The target is baseplate assembly protein GpW from a prophage of Enterobacterales.

Target sequence: MSTGYTGMNHAGYGTLTDIDHLNQSITDIILTPEGSRVMRREYGSNLPALLDSPANEITRLRCMSAAVIAITRWEPRVAINSVDLTWRNNGSAVLSMSYLIVSTMQSASISVDIQGGKDADN

Starting antibody Fv, numbered sequentially along each chain: VH: QVQLLESGGKLVKPGGSLRLSCAASGFTFSDYNMIWIRQAPGKGLEWISYINSSGILQIYADSLMGRFTISRDNAKNSLYLQMNSLRTEDTAVYYCARVESLYRGGRVTSYIADHWGQGTLVTVSS VL: DIVMTQSPLSLPVTPGEPASISCRSSQSLVTSDGDNSLEWYLQKPGQSPQLLIYLASNRASGVPDRFSGSGSGTDFTLKISRVEAEDAGVYYCMQMYQVPITFGGGTKVEIK

In silico complex, binder last:
Amino acid sequence: MSTGYTGMNHAGYGTLTDIDHLNQSITDIILTPEGSRVMRREYGSNLPALLDSPANEITRLRCMSAAVIAITRWEPRVAINSVDLTWRNNGSAVLSMSYLIVSTMQSASISVDIQGGKDADN
Amino acid sequence: QVQLLESGGKLVKPGGSLRLSCAASGFTFSDYNMIWIRQAPGKGLEWISYINSSGILQIYADSLMGRFTISRDNAKNSLYLQMNSLRTEDTAVYYCARVESLYRGGRVTSYIADHWGQGTLVTVSS
Amino acid sequence: DIVMTQSPLSLPVTPGEPASISCRSSQSLVTSDGDNSLEWYLQKPGQSPQLLIYLASNRASGVPDRFSGSGSGTDFTLKISRVEAEDAGVYYCMQMYQVPITFGGGTKVEIK
């Protein structure tokens, strides 16, 4: 689907402040558990919930898939180029993603630290 | 007394790798976006990369062709530039600079590179 | 890409005389909030660049009032009302409005 505008300037998508705001949207989608928003229950990703699972290759692939699904659904201004997830020793993960802003063809990269669900028992 | 001090510049052979550091002090490093800029001997200024305050977003100049990686460690008040597959054209003084955000109504509207480090010289030569 | 073009490339100046440096951008630098997203820097011999003017016309802290910036859109000017010996160096304009971040080619101010 095209995100371009006919008959309007597209300069706003290329500004540095716009790229920072877009990054905030992408990060919010990834880190927001599905069902946690009162007015938008489908919004977010399954990725936070998946991090309660064992740190293995199956969980890694499910997390990467969850990120792609959520970004594709909720952020149409980007096209994902690559995604990877790396486990940390403490049960958290780093999600790395490169993407293209479709209206400007500008590339950007993100690296997001993702914590698993909170244990009530410490 | 904002201070930025780059280090790690040295002589490296073509194809080699080098990691630059930028140590920050005198301000809350984790509140600021950062950039790397370079200046070839006798030449003008060229932007290299940008990283936001959290370190999540990274943007690179297209001319780097994926050879450089920007990162930061907010707990150590440090900014890094990992340079791989170095070429003679990468010979330059490398500066880090702090990016200040300007606000209107709680929203960032502009960025300013308000403080620069002293620079560190990278020489790529056989 | 926004191309930043400075003139003149070299500017010999007698101490006490005014100086004027031009910067033109290939695209408008006006933000949606009406700000002109253009900065001026001075790089003195052997030093790193120092911020002089931000958002086209605002002096940075500690910058003498003999420095002033003006212009809007695509045409910008830095003026020094009376040049002093310490003003020698290369002046750069820069935009951080959009990626890639770009600089003018520089104007070398020399004291005669």

All structures and binding outcomes here are predictions from modeled complexes, not measurements.

Step 1 is heavy-chain Q58I in CDR-H2. Gln58 rests against target Ser109, and their backbones share a hydrogen bond. Predicted binding deteriorates sharply versus the parent, which remains the starting design. Ile58 keeps the backbone bond but loses the packing, suggesting that the longer, polar glutamine lies better along this target strand.

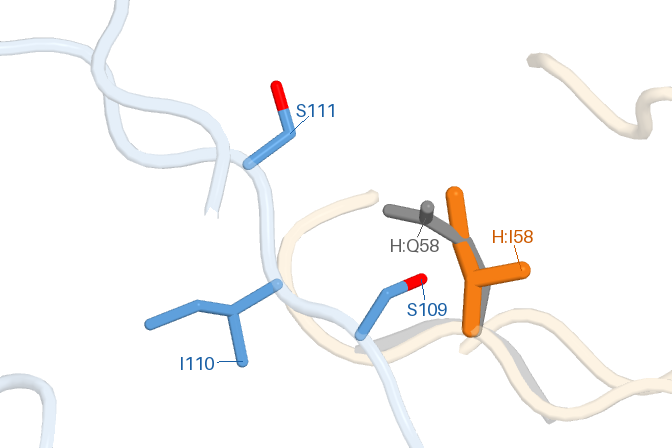
Heavy-chain Q58I, with the old side chain gray, the new one orange, and target Ser109, Ile110 and Ser111 blue. These views use one predicted model apiece and draw its polar contacts as dashes; the text goes by what most predictions agree on, which may be fewer bonds.

Step 2 is heavy-chain V108S in CDR-H3, where Val108 only grazes target Thr17 and His21. The variant is predicted to bind about as well as the parent and is not kept. Ser108 has no lasting contact, while neighboring heavy-chain Thr109 gains a backbone hydrogen bond to target Thr17. The valine probably contributes little.

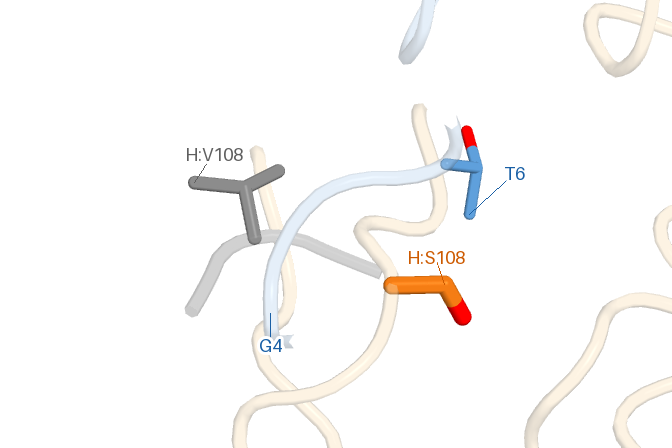
Heavy-chain V108S near target Gly4 and Thr6, with the old binder overlaid on the new pose.

Step 3 is heavy-chain L57A in CDR-H2. Leu57 sits against Ile19, Asp20 and Asn23 on a target helix. Computed binding drops steeply, and the parent stays. Ala57 reaches only Asn23, and the pose shifts: heavy-chain Ile56 picks up target Thr27 and Val112, while light-chain Val99 leaves target Gln106. A methyl group seems too small to cover the helix face and hold the loop in place.

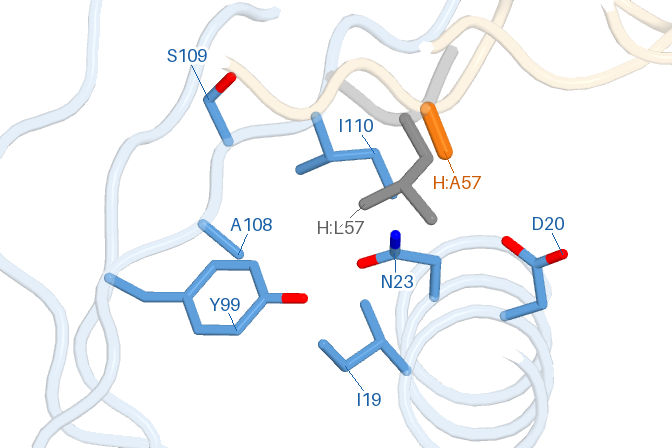
Heavy-chain L57A among target residues including Ile19, Asp20, Asn23 and Ile110.

Step 4 is light-chain Y97H in CDR-L3. Tyr97 leans on target Thr15 and pairs its backbone with that of target Leu16. The modeled binder is likely on par with the parent, so tyrosine stays. His97 preserves both contacts, presumably because the hydrogen bond uses only backbone atoms and either ring can cover the threonine.

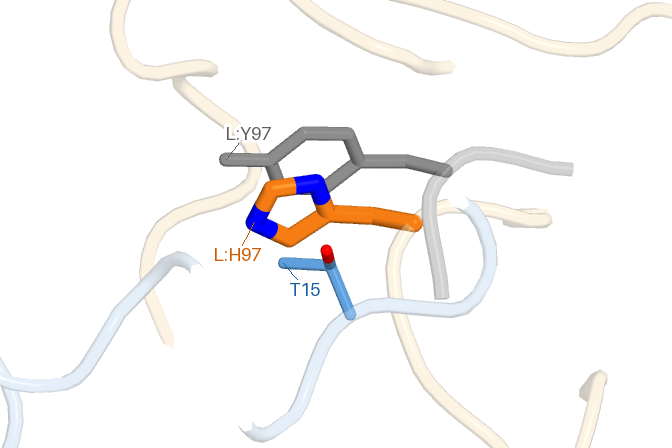
Light-chain Y97H beside target Thr15.

Step 5 is heavy-chain I56N in CDR-H2. Ile56 touches target Ile110 and shares a backbone hydrogen bond with target Ser111. The predicted hold on the target is looser, and the change is dropped. Asn56 keeps the backbone bond, lies against Ser111 and hydrogen-bonds to target Asn23 and Thr27, but loses Ile110. The added polar contacts apparently do not make up for isoleucine's shape, which branches right beside the backbone.

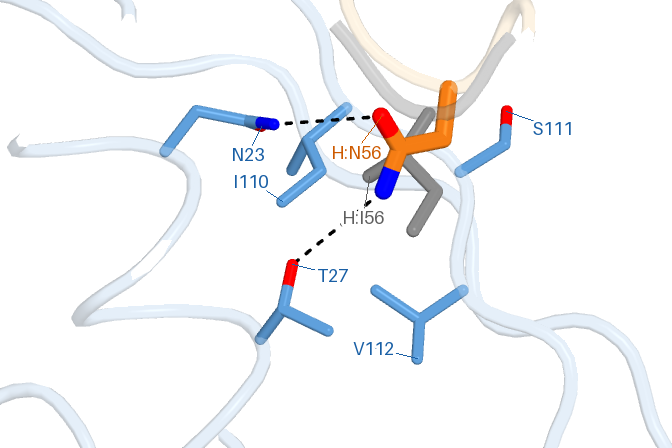
Heavy-chain I56N with target Asn23, Thr27, Ile110, Ser111 and Val112.

Step 6 is heavy-chain I56D, again replacing the isoleucine that meets target Ile110 and Ser111. Predicted binding deteriorates versus the parent, which is retained. Asp56 holds the backbone bond and hydrogen-bonds to target Asn23, without the Ile110 packing. It has nearly the shape of asparagine and may share its poor fit, and partly burying a charge could also be costly.

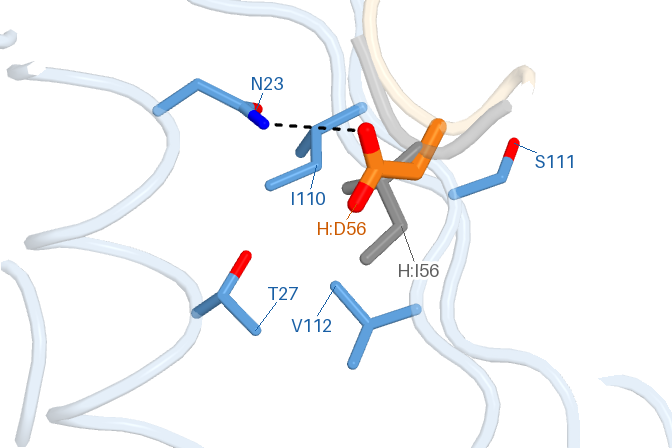
Heavy-chain I56D near target Asn23, Thr27 and Ile110 through Val112.

Step 7 is heavy-chain L57S, at the leucine covering target Ile19, Asp20 and Asn23. The variant is expected to bind worse, and leucine stays. Ser57 hydrogen-bonds to Asp20 and Asn23 and still nestles against the latter, but no longer reaches Ile19. These bonds may explain why the loss is milder than with alanine, though they seem a poor substitute for leucine's nonpolar bulk.

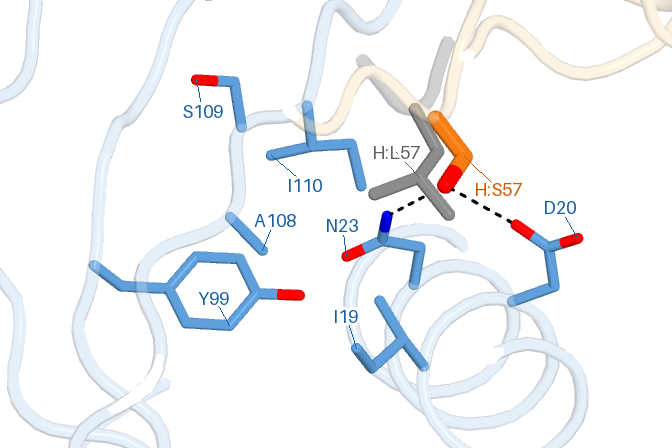
Heavy-chain L57S with target residues including Ile19, Asp20 and Asn23.

Step 8 is heavy-chain Y50H in CDR-H2. Tyr50 lies against target Leu16 and Asp20 and hydrogen-bonds to that aspartate. Modeled binding goes down, so the parent stands. His50 retains only the Leu16 contact. The shorter ring probably cannot place a donor where the tyrosine hydroxyl meets the carboxylate.

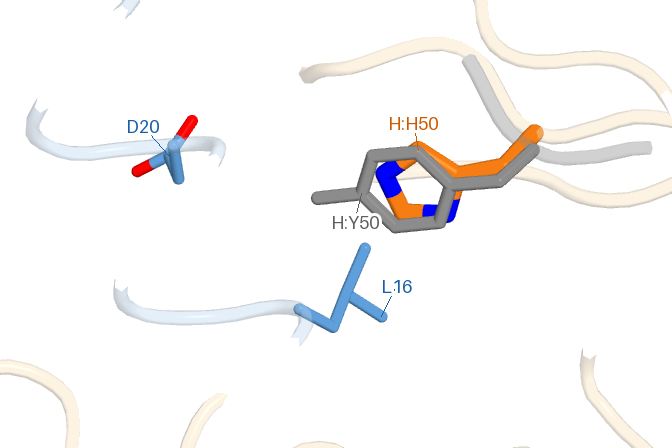
Heavy-chain Y50H beside target Leu16 and Asp20.

Step 9 is heavy-chain I56T, at the isoleucine that touches target Ile110 and pairs with the backbone of target Ser111. The modeled binder is likely tighter than the parent and becomes the new parent. Thr56 gives up Ile110, keeps the backbone bond and hydrogen-bonds to target Asn23. Asparagine and aspartate also reach Asn23, so that bond alone cannot explain the gain. Threonine, like isoleucine, branches at its beta carbon, which favors an extended backbone. It plausibly supports the strand pairing while adding a hydroxyl for Asn23.

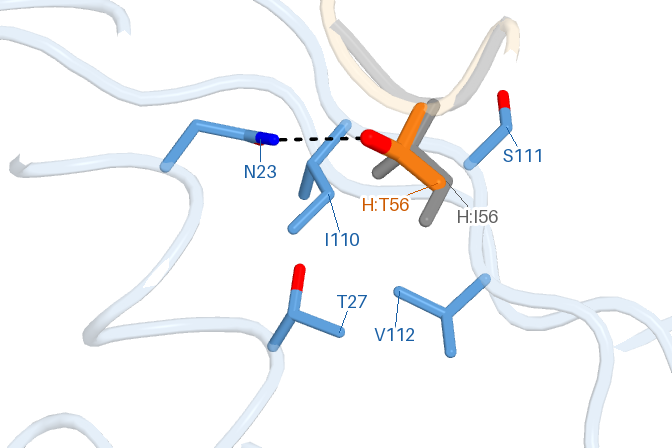
Heavy-chain I56T with target Asn23, Thr27, Ile110, Ser111 and Val112.

Step 10 is heavy-chain T56M. Thr56 bonds to target Asn23 and, through the backbone, to target Ser111. The computed hold is much looser, and threonine is carried forward. Met56 keeps the backbone bond and stretches over target Thr27 and Ser111, but the Asn23 bond is gone. Long and flexible, methionine offers neither the beta branch nor the hydroxyl, which may account for the size of the loss.

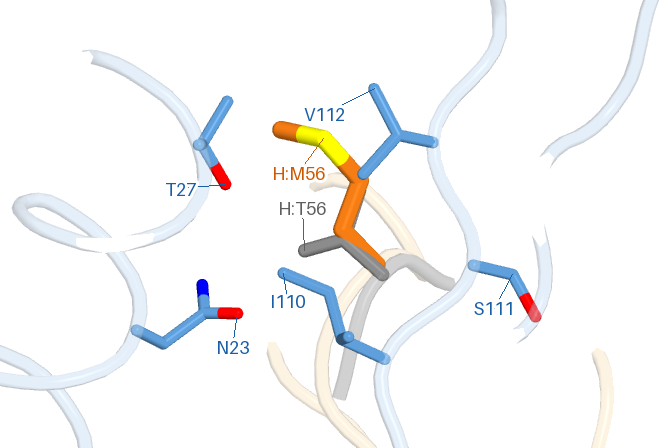
Heavy-chain T56M near target Asn23, Thr27 and Ile110 through Val112.

Step 11 is heavy-chain Y111Q in CDR-H3. Tyr111 spans target Leu16, Thr17 and Asp20 and hydrogen-bonds to the aspartate. Predicted binding deteriorates greatly versus the parent, and the change is discarded. Gln111 still touches Leu16 and bonds to Asp20, but the packing against Thr17 and Asp20 disappears, and heavy-chain Tyr50 also stops pressing on that aspartate. Since the hydrogen bond survives, the broad aromatic surface is probably what is missed.

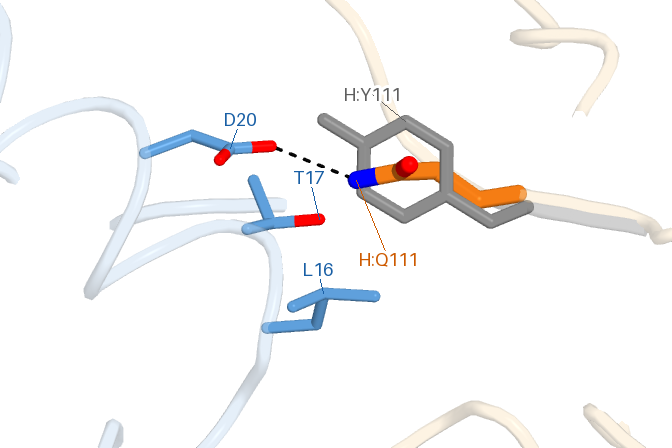
Heavy-chain Y111Q beside target Leu16, Thr17 and Asp20.

Step 12 is heavy-chain N33D in CDR-H1, where Asn33 just brushes target Asp20. The variant is predicted to bind worse, so asparagine stays. Asp33 makes no stable target contact. Heavy-chain Tyr50 loses its hydrogen bond to target Asp20, and both it and heavy-chain Leu57 lose their packing there. Meanwhile, target Gln106 gains a contact with heavy-chain Ile59 and a backbone hydrogen bond with heavy-chain Tyr60. A likely cause of the loss is repulsion between the two carboxylates, which would let a marginal residue disturb central contacts.

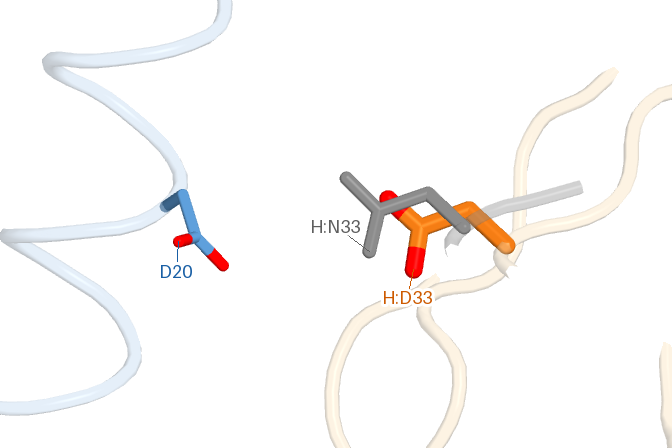
Heavy-chain N33D near target Asp20.

Step 13 is light-chain V99I in CDR-L3. Val99 fits against target Leu16, Ile19 and Gln106. Computed binding stays about level, and the parent keeps valine. Ile99 holds Leu16 and Ile19 but loses Gln106. Either branched side chain appears to serve this hydrophobic patch, with no evident benefit from the extra carbon.

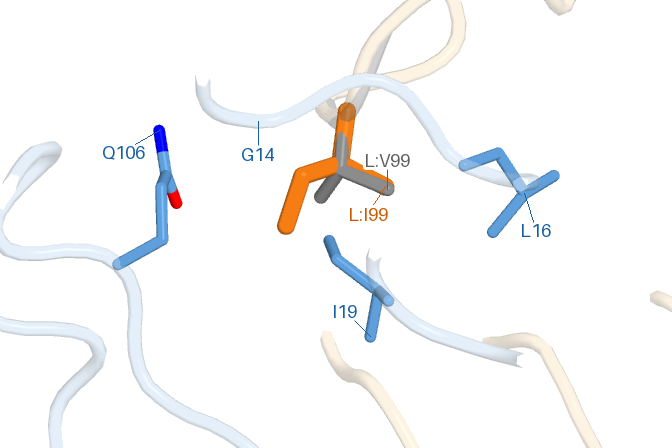
Light-chain V99I with target Gly14, Leu16, Ile19 and Gln106.

Step 14 is heavy-chain L57V, replacing the leucine that lies across target Ile19, Asp20 and Asn23. The modeled binder is likely far looser than the parent and is set aside. No reliable pose emerges, so contacts cannot explain the result. Taken with alanine and serine, it suggests that the site needs leucine's reach, and that hydrophobicity alone is not enough.

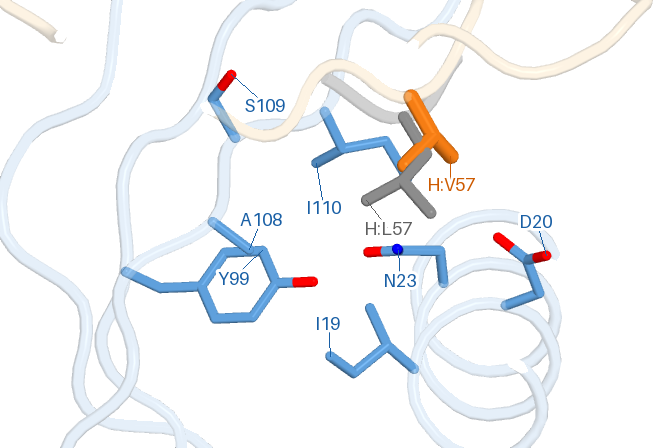
Heavy-chain L57V among target residues including Ile19, Asp20, Asn23 and Tyr99.

Step 15 is light-chain Q98Y in CDR-L3, where Gln98 touches target Thr15. The predicted hold on the target is tighter, and the change is kept. Tyr98 retains Thr15 and adds target Tyr13, which also comes to rest against Ile2 in the light-chain framework. The aromatic ring probably gives Tyr13 a surface to settle on, extending the interface along this target loop.

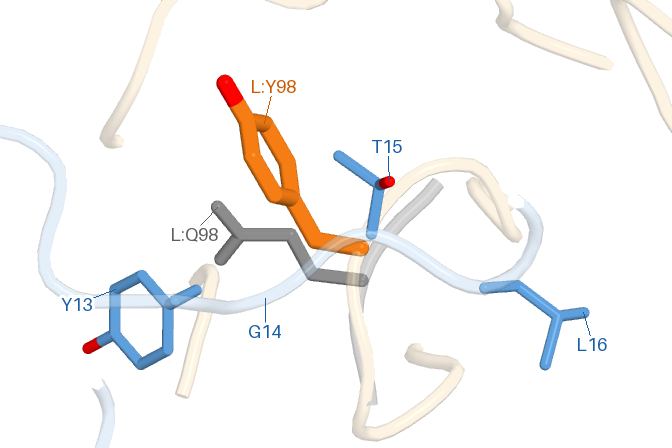
Light-chain Q98Y with target Tyr13, Gly14, Thr15 and Leu16.

The best design overall carries heavy-chain I56T and light-chain Q98Y. It is predicted to bind better than the starting antibody, and its interface is modeled with confidence.

Final sequence: VH: QVQLLESGGKLVKPGGSLRLSCAASGFTFSDYNMIWIRQAPGKGLEWISYINSSGTLQIYADSLMGRFTISRDNAKNSLYLQMNSLRTEDTAVYYCARVESLYRGGRVTSYIADHWGQGTLVTVSS VL: DIVMTQSPLSLPVTPGEPASISCRSSQSLVTSDGDNSLEWYLQKPGQSPQLLIYLASNRASGVPDRFSGSGSGTDFTLKISRVEAEDAGVYYCMQMYYVPITFGGGTKVEIK

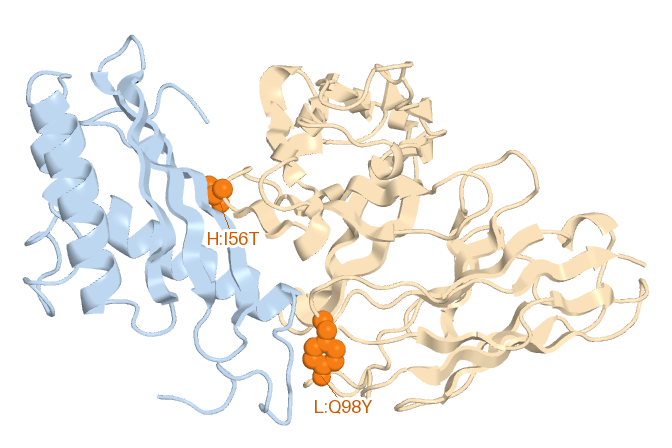
The whole final complex, with the target pale blue, the binder pale orange, and the side chains of heavy-chain I56T and light-chain Q98Y as orange spheres.

The predictions favor a binder that covers the target helix from Leu16 to Asn23 while pairing with the nearby strand. On the helix, heavy-chain Tyr50 and Tyr111 supply rings for target Leu16 and hydroxyls for target Asp20. Heavy-chain Leu57 provides nonpolar reach to target Ile19, alongside heavy-chain Ile59, which is not varied here. Along the strand, heavy-chain positions 56 and 58 pair their backbones with target Ser111 and Ser109. Position 56 does best with small, beta-branched, polar threonine, and position 58 prefers glutamine to isoleucine.

In the light chain, the predictions favor tyrosine at 98 to engage target Tyr13. They accept tyrosine or histidine at 97, and valine or isoleucine at 99 against target Leu16 and Ile19. In the heavy chain, they argue against shortening Leu57, trading Tyr50 or Tyr111 for a smaller polar residue, giving up the beta branch at 56, or placing a negative charge at 33, close to target Asp20. Added hydrogen bonds appear to help only when the side chain's shape also suits the site.